Student: The target is a bacterial EthD domain-containing protein, with this sequence: MIKLVYCLTKRYDIDHDSFYRYWLEEHGPLVNSVAEAIGASRYVQSHTILPELNELMIESRGLQAPYDGVTEVWWETISALEQGMSSAAGVEAQEKLIEDEARFIDFSRSRVFMTEEHEIFS

The starting minibinder is: GKTVEELKQEFAEAAFEQMEKNVEIFENSKDPRDHRFAAMSGVGLYVAFRRIIDSPEELKEFTALRNKLLEALKKLEAAQQ

A model of the two together, with the target as the first chain:
Amino acid sequence: MIKLVYCLTKRYDIDHDSFYRYWLEEHGPLVNSVAEAIGASRYVQSHTILPELNELMIESRGLQAPYDGVTEVWWETISALEQGMSSAAGVEAQEKLIEDEARFIDFSRSRVFMTEEHEIFS
Amino acid sequence: GKTVEELKQEFAEAAFEQMEKNVEIFENSKDPRDHRFAAMSGVGLYVAFRRIIDSPEELKEFTALRNKLLEALKKLEAAQQ
């Protein structure tokens, strides 16, 4: 299993509720509509909550500010990921996704990276 | 220093050049890693071009070149079936 982790910071010029509404109600359905084209098997949005608890955890460790949320996308195999990155349908899907992300995500303060999960407990 | 418009033009010239190279990679290389990098580079360049360059004529020309990349990719996919 290959997992993309995308740590999102909202654009400064949109408000808190508009960011989460757009992400869930507009961007989410777009991802669903192109999931097959990008070869993705699972997609999850984690919306940042509990700001007071976050502040305590950040202060106790000297961490930077939290992201506004995290997107996670899974592929079953590296082959599925590679096809999603480089097929004609996958290229077109990625263009749509990136264009839509620019509408609500601040790319300069967001991070994306590929991971491999190692389950410790469940 | 350079103006914003001079920087945009330098970007546009570099983007066209790199997109042409991406098409050549699909036409001339059989290495899947080259194809992956060319496809990903093409995606990034196209989205960046649309965000930075607001000339309708330049966007039309760049879109035509990006469509050439997609056709090269479709040809490669068809040959592998």
């Amino acid at each position: 299993m290959i997992k993309l982790v995308y740590c999102l910071t909202k654009r400064y010029d949109i408000d808190h509720d508009s960011f989460y509404r757009y992400w869930l109600e507009e961007h989410g359905p777009l991802v669903n509509s192109v999931a097959e084209a990008i070869g993705a098997s699972r997609y999850v949005q984690s919306h940042t909550i509990l700001p007071e608890l976050n502040e305590l955890m950040i202060e106790s460790r000297g961490l930077q500010a939290p992201y506004d949320g995290v997107t996670e996308v899974w592929w079953e195999t590296i082959s599925a990921l590679e096809q999603g990155m480089s097929s004609a349908a996958g290229v077109e899907a990625q263009e749509k996704l990136i264009e839509d992300e620019a509408r609500f995500i601040d790319f300069s303060r967001s991070r994306v990276f590929m991971t491999e999960e190692h389950e410790i407990f469940s | 220093g350079k103006t914003v418009e001079e920087l945009k033009q330098e970007f546009a010239e570099a983007a066209f050049e790199q997109m042409e190279k991406n098409v050549e990679i699909f036409e001339n290389s059989k290495d899947p890693r080259d194809h992956r990098f060319a496809a990903m580079s093409g995606v990034g360049l196209y989205v960046a071009f649309r965000r930075i360059i607001d000339s309708p004529e330049e966007l039309k020309e760049f879109t035509a070149l990006r469509n050439k990349l997609l056709e090269a990719l479709k040809k490669l996919e068809a040959a592998q079936q």

All structures and binding outcomes here are computed predictions, not laboratory measurements.

Does binding rise after the binder substitution G44A?

Tutor: Yes, predicted binding rises sharply, and this mutant becomes the parent, the design on which further substitutions are made. Neither glycine nor alanine at this helix 2 position keeps a contact with the target, so contacts don't explain the gain. Alanine favors helices more than glycine does and may steady the binder's fold.

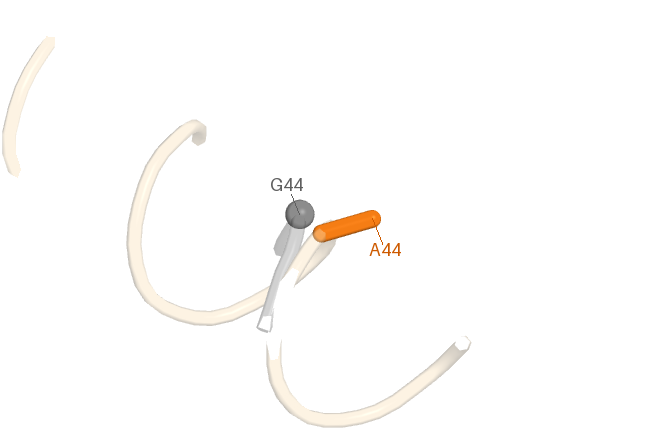
G44A is shown with the old side chain gray and the new one orange; target residues, blue in the close-ups, are too distant to appear here. These views use one predicted model apiece and draw its polar contacts as dashes; the text goes by what most predictions agree on, which may be fewer bonds.

Student: How does R36K compare with the parent in affinity?

Tutor: Its predicted affinity falls far short. In helix 2, R36 rests against target E82 and S86, whereas the lysine mutant has no reliable placement on the target. Both side chains are positive, so keeping the charge is apparently not enough.

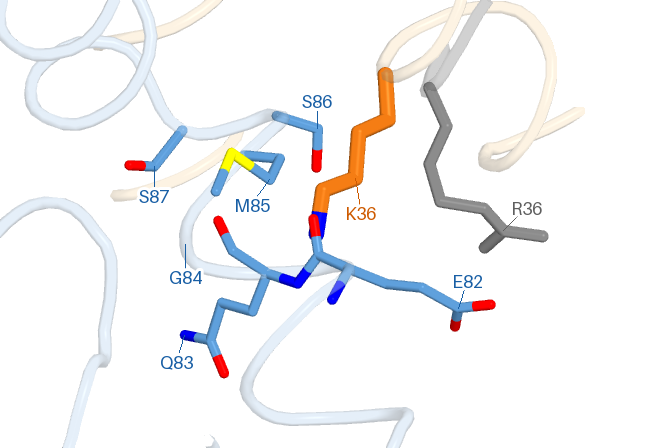
R36K is overlaid on the parent's pose, beside target residues E82 through S87.

Student: Would you expect R66H to destabilise the complex?

Tutor: Yes, the complex is predicted to be much less stable. R66, in helix 3, forms a salt bridge with target E95, and with histidine no dependable binding arrangement emerges. Being shorter and mostly neutral, histidine probably cannot replace that bridge.

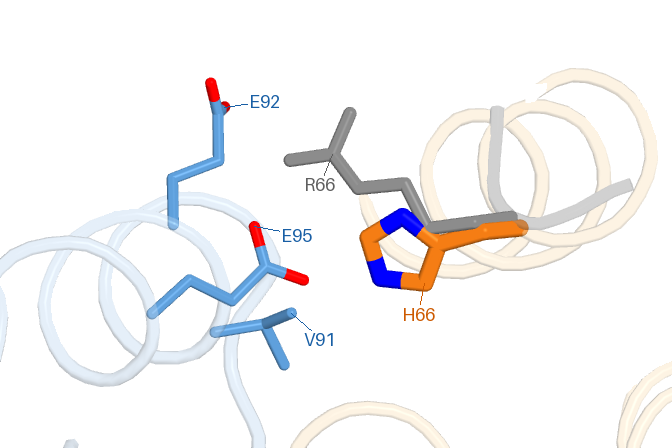
R66H is overlaid on the parent's pose, near target V91, E92 and E95.

Student: Does L73Y increase binding?

Tutor: No, computed binding falls steeply. L73 in helix 3 lies against target S87, a loop residue, and A88 in the adjoining helix. The mutant's position on the target is uncertain, but tyrosine's large, polar-tipped ring may fit this spot poorly.

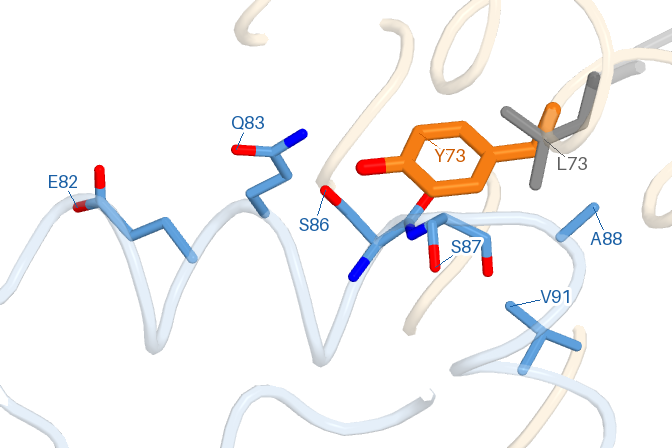
L73Y is laid onto the parent's pose, with target E82, Q83, S86, S87, A88 and V91.

Student: How does L73T measure up against the parent?

Tutor: It falls short in predicted affinity. Threonine touches target A88 and hydrogen-bonds to its backbone, but loses S87. Elsewhere, binder V43 gains target E95, while binder R36 and R51 lose target S86 and F107, respectively. The hydrogen bond seems not to repay the loss of leucine's nonpolar surface.

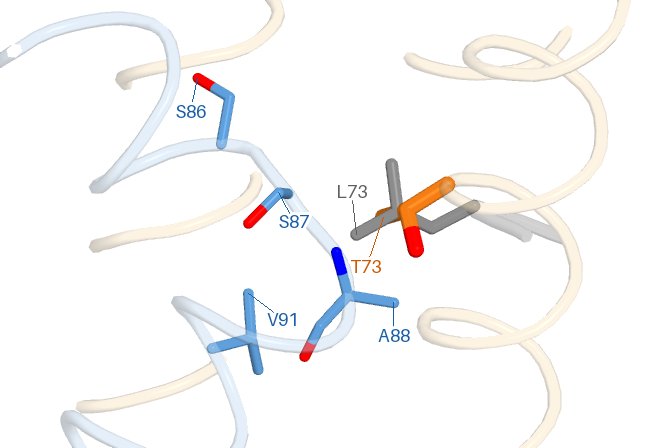
L73T is shown with target S86, S87, A88 and V91.

Student: Is L70W likely to destabilise the complex?

Tutor: Yes, a large loss of stability is expected. From helix 3, L70 nestles against target A88, V91 and E92. With tryptophan the binder cannot be placed with confidence, which suggests that the double ring is too bulky for this patch.

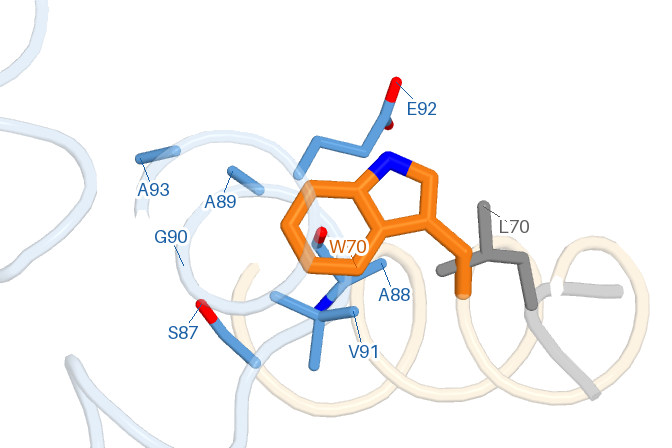
L70W is laid onto the parent's pose, beside target residues S87 through A93.

Student: Tell me whether binding rises after E77Q.

Tutor: No, it is predicted to drop greatly. Like glutamate, glutamine at this helix 3 position touches target S87 and hydrogen-bonds to the A88 backbone. Binder V43 and V47 gain target E95 and E99, respectively, while binder R36 and L73 lose target S86 and S87. The hold around the loop may loosen, but these shifts don't clearly explain so large a drop.

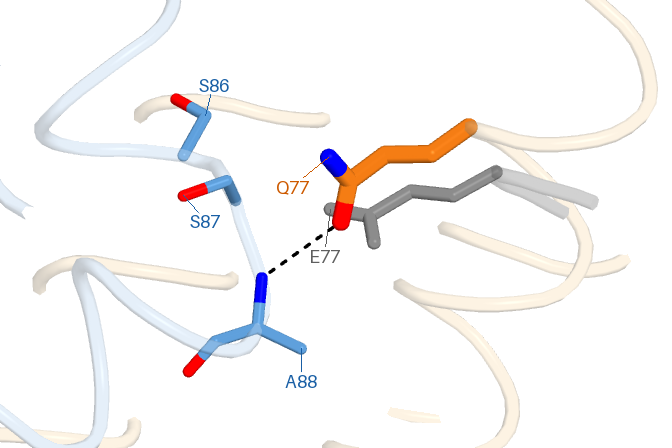
E77Q is shown with target S86, S87 and A88.

Student: Where does L73Q stand relative to the parent?

Tutor: Far below it in modelled affinity. Leucine's fit against target S87 and A88 gives way to an uncertain binding arrangement. Glutamine is similar in size but polar, so this position probably needs a hydrophobic side chain.

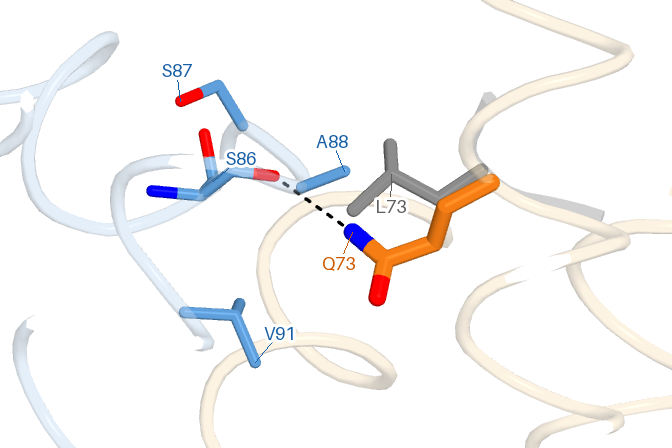
L73Q appears beside target S86, S87, A88 and V91.

Student: Would K74L make the complex less stable?

Tutor: Yes, far less stable in the prediction. K74 in helix 3 leans on target A88, and the mutant has no trustworthy docked position. Lysine's flexibility, or its charge near an acidic surface, may matter, though the parent shows no salt bridge here.

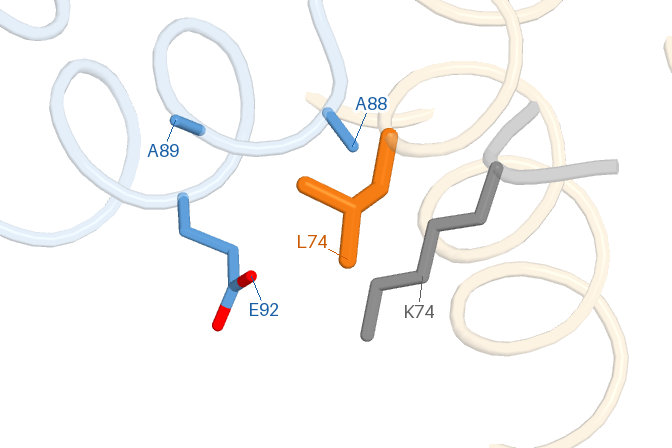
K74L is overlaid on the parent's pose, near target A88, A89 and E92.

Student: Does binding go up with R36V?

Tutor: Yes, predicted binding rises, and this mutant is the new parent. Valine keeps the contact with target E82 but not S86. Binder V43 gains target E95, binder L73 trades target S87 for V91, and binder R51 loses target F107. Taken with R36K, this suggests that position 36 needs no positive charge, and that a compact side chain lets the helices settle better.

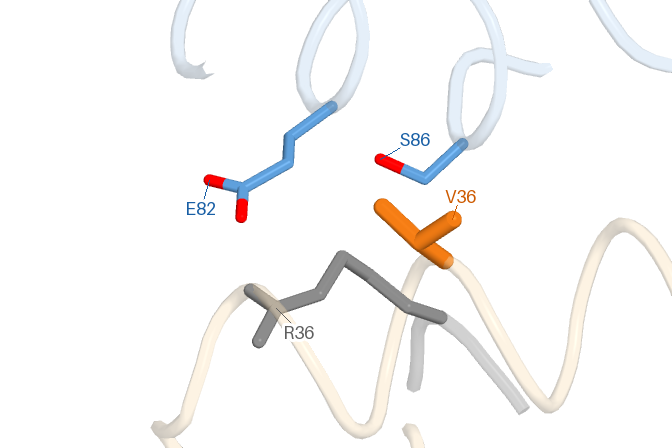
R36V is shown with target E82 and S86.

Student: How does the affinity of L70I compare with this parent's?

Tutor: The two are predicted to match closely, so leucine stays. Leucine touches target A88, V91 and E92, while isoleucine keeps only V91. A similarly sized hydrophobic group against that valine may supply most of what the position needs.

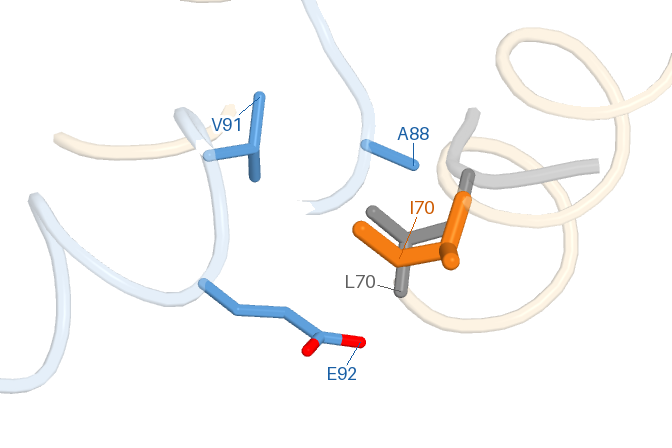
L70I is shown with target A88, V91 and E92.

Student: Would you expect L70K to weaken the complex?

Tutor: Yes, the modelled complex is much weaker. Lysine lies against target E92 and forms a salt bridge with it, but gives up A88 and V91. An exposed charge pair, competing with water, probably cannot make up for that nonpolar packing.

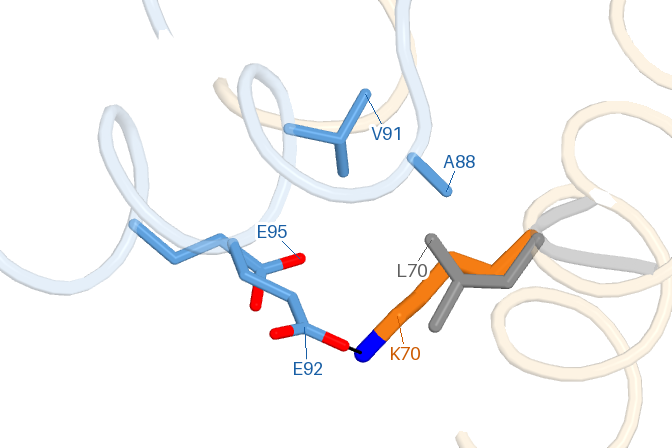
L70K appears beside target A88, V91, E92 and E95.

Student: Does A78E raise binding?

Tutor: No, computed binding stays flat, and the parent is kept. Neither residue at this helix 3 position makes a lasting contact with the target, which may be why the added charge is tolerated.

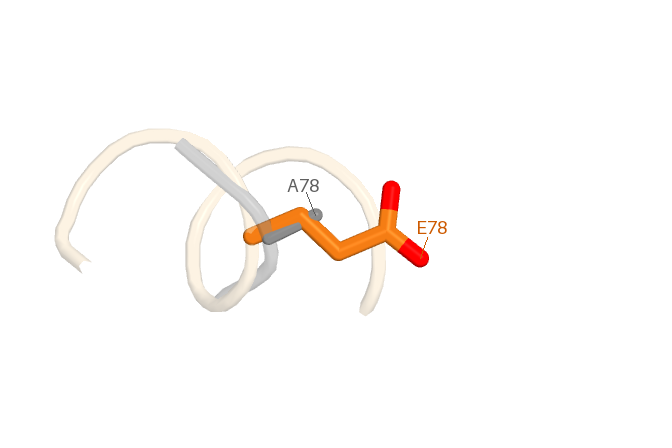
A78E is shown with no target residue near enough to draw.

Student: How does R51K fare against the parent?

Tutor: Its expected affinity is about the same, and arginine stays. R51 in helix 2 only grazes target I98, E99, A102 and F107, and lysine holds no consistent contact. There seems to be little to lose at this edge of the interface.

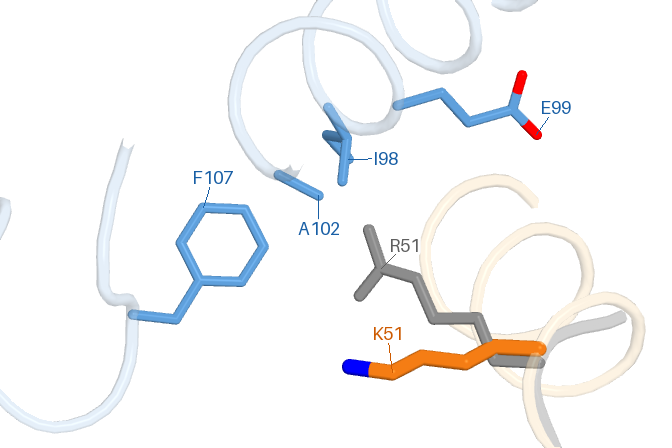
R51K is shown with target I98, E99, A102 and F107.

Student: Should R66M destabilise the complex?

Tutor: Yes, predicted stability falls a long way. The salt bridge to target E95 disappears, and methionine merely brushes target V91. Binder L70 loses target A88 and E92, and binder L73 loses target V91. Binder F26, P32 and R33 pick up target S86, E82 and I78, respectively, apparently without compensating. As with histidine, the likely cost is the bridge that anchors helix 3.

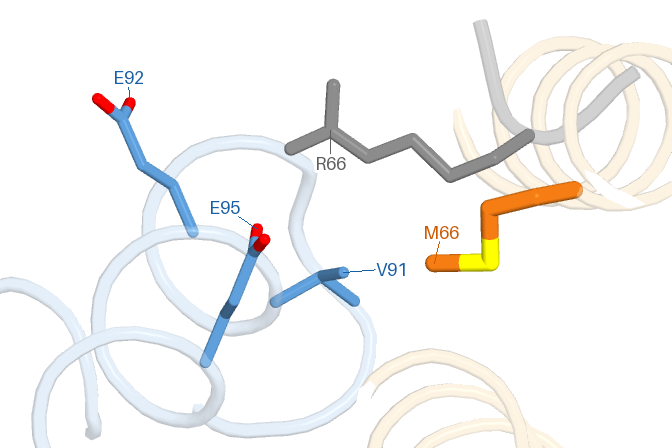
R66M appears beside target V91, E92 and E95.

Student: Is binding stronger after L70R?

Tutor: No, it is predicted to be far weaker. Arginine exchanges leucine's contacts with target A88, V91 and E92 for a salt bridge to target E95. Target A88 gains binder E77 but loses binder K74, and binder V47 parts from target E95. As with lysine, a charge pair looks like a poor trade for covering the target's valine.

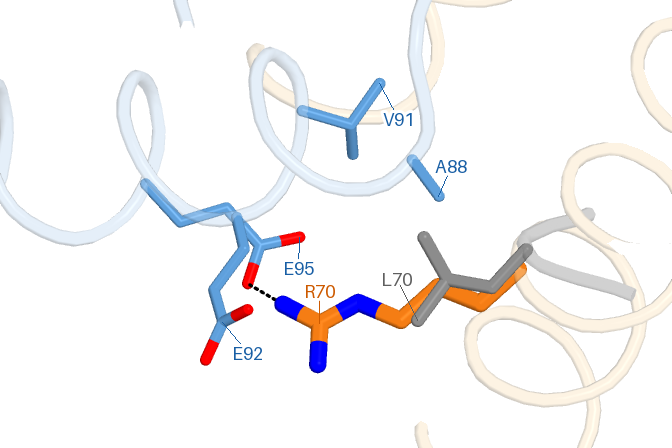
L70R is shown with target A88, V91, E92 and E95.

Student: How does V43A compare with the parent?

Tutor: It outperforms the parent in predicted affinity and takes its place. V43 in helix 2 touches target V91, Q94 and E95. Alanine keeps only Q94, while binder L69 now reaches target V91. The smaller side chain may let the surrounding surfaces sit together more comfortably, even though it touches less itself.

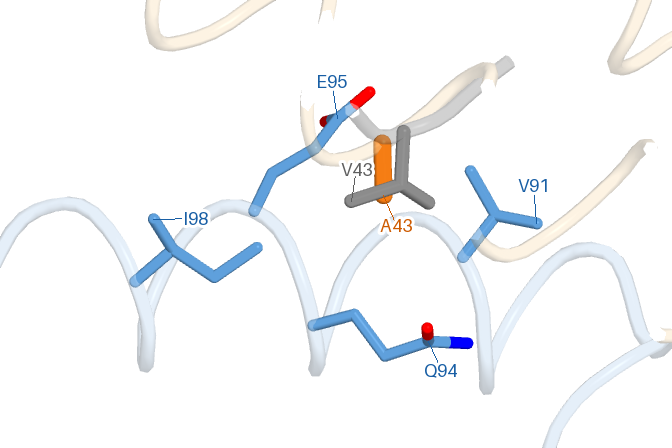
V43A is shown with target V91, Q94, E95 and I98.

Student: Would you expect L73I to destabilise the complex?

Tutor: No, the complex is predicted to be more stable, and the substitution is kept. In the parent, L73 meets target S86, A88 and V91, whereas isoleucine meets S87 and A88. Binder F26 in helix 1 gains target S86, binder P32 gains target E82, and binder L69 loses target V91. Isoleucine branches near the backbone like threonine but is nonpolar like leucine, a combination that seems to suit the loop's edge.

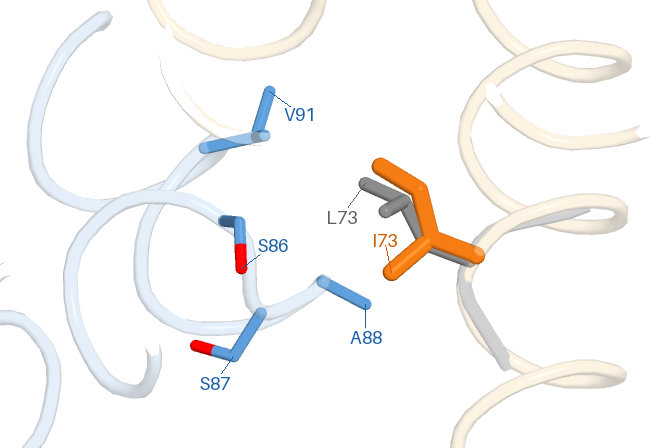
L73I appears beside target S86, S87, A88 and V91.

Student: Which design ranks highest overall?

Tutor: The one carrying G44A, R36V, V43A and L73I, which is predicted to bind far better than the start, with a confidently modelled interface. Its sequence is: GKTVEELKQEFAEAAFEQMEKNVEIFENSKDPRDHVFAAMSGAALYVAFRRIIDSPEELKEFTALRNKLLEAIKKLEAAQQ

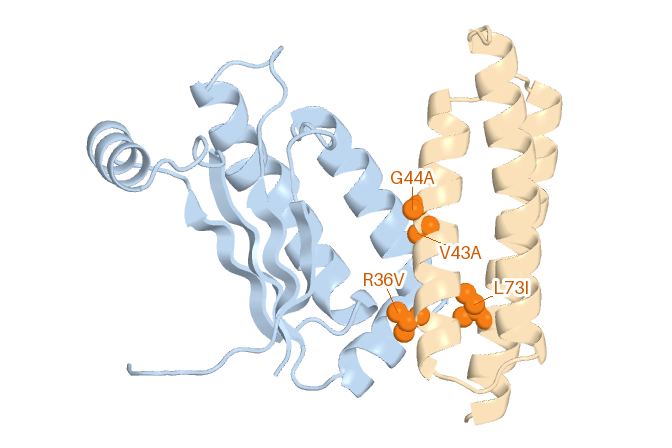
The whole final complex is shown with the target pale blue, the binder pale orange and the side chains changed by R36V, V43A, G44A and L73I as orange spheres.

Student: What does this target want from a binder?

Tutor: The predictions favor close-fitting nonpolar side chains alongside well-placed salt bridges. On binder helix 3, they favor arginine at 66 to pair with target E95, leucine or isoleucine at 70 to cover target V91, and isoleucine at 73 against target S87 and A88. Binder K74 and E77 are best retained, although each is compared with only one alternative.

On helix 2, they favor compact residues: valine at 36, and alanine at 43 and 44. Binder R50 pairs with target E99, and binder A39, M40, Y46 and V47 add packing, but no mutant tests their importance. Binder positions 51 and 78 tolerate the substitutions tried.

The predictions argue against glycine at 44, lysine at 36, histidine or methionine at 66, bulky aromatics at 70 or 73, and polar residues at 73. They also disfavor a positive charge at 70, even when it makes a new salt bridge.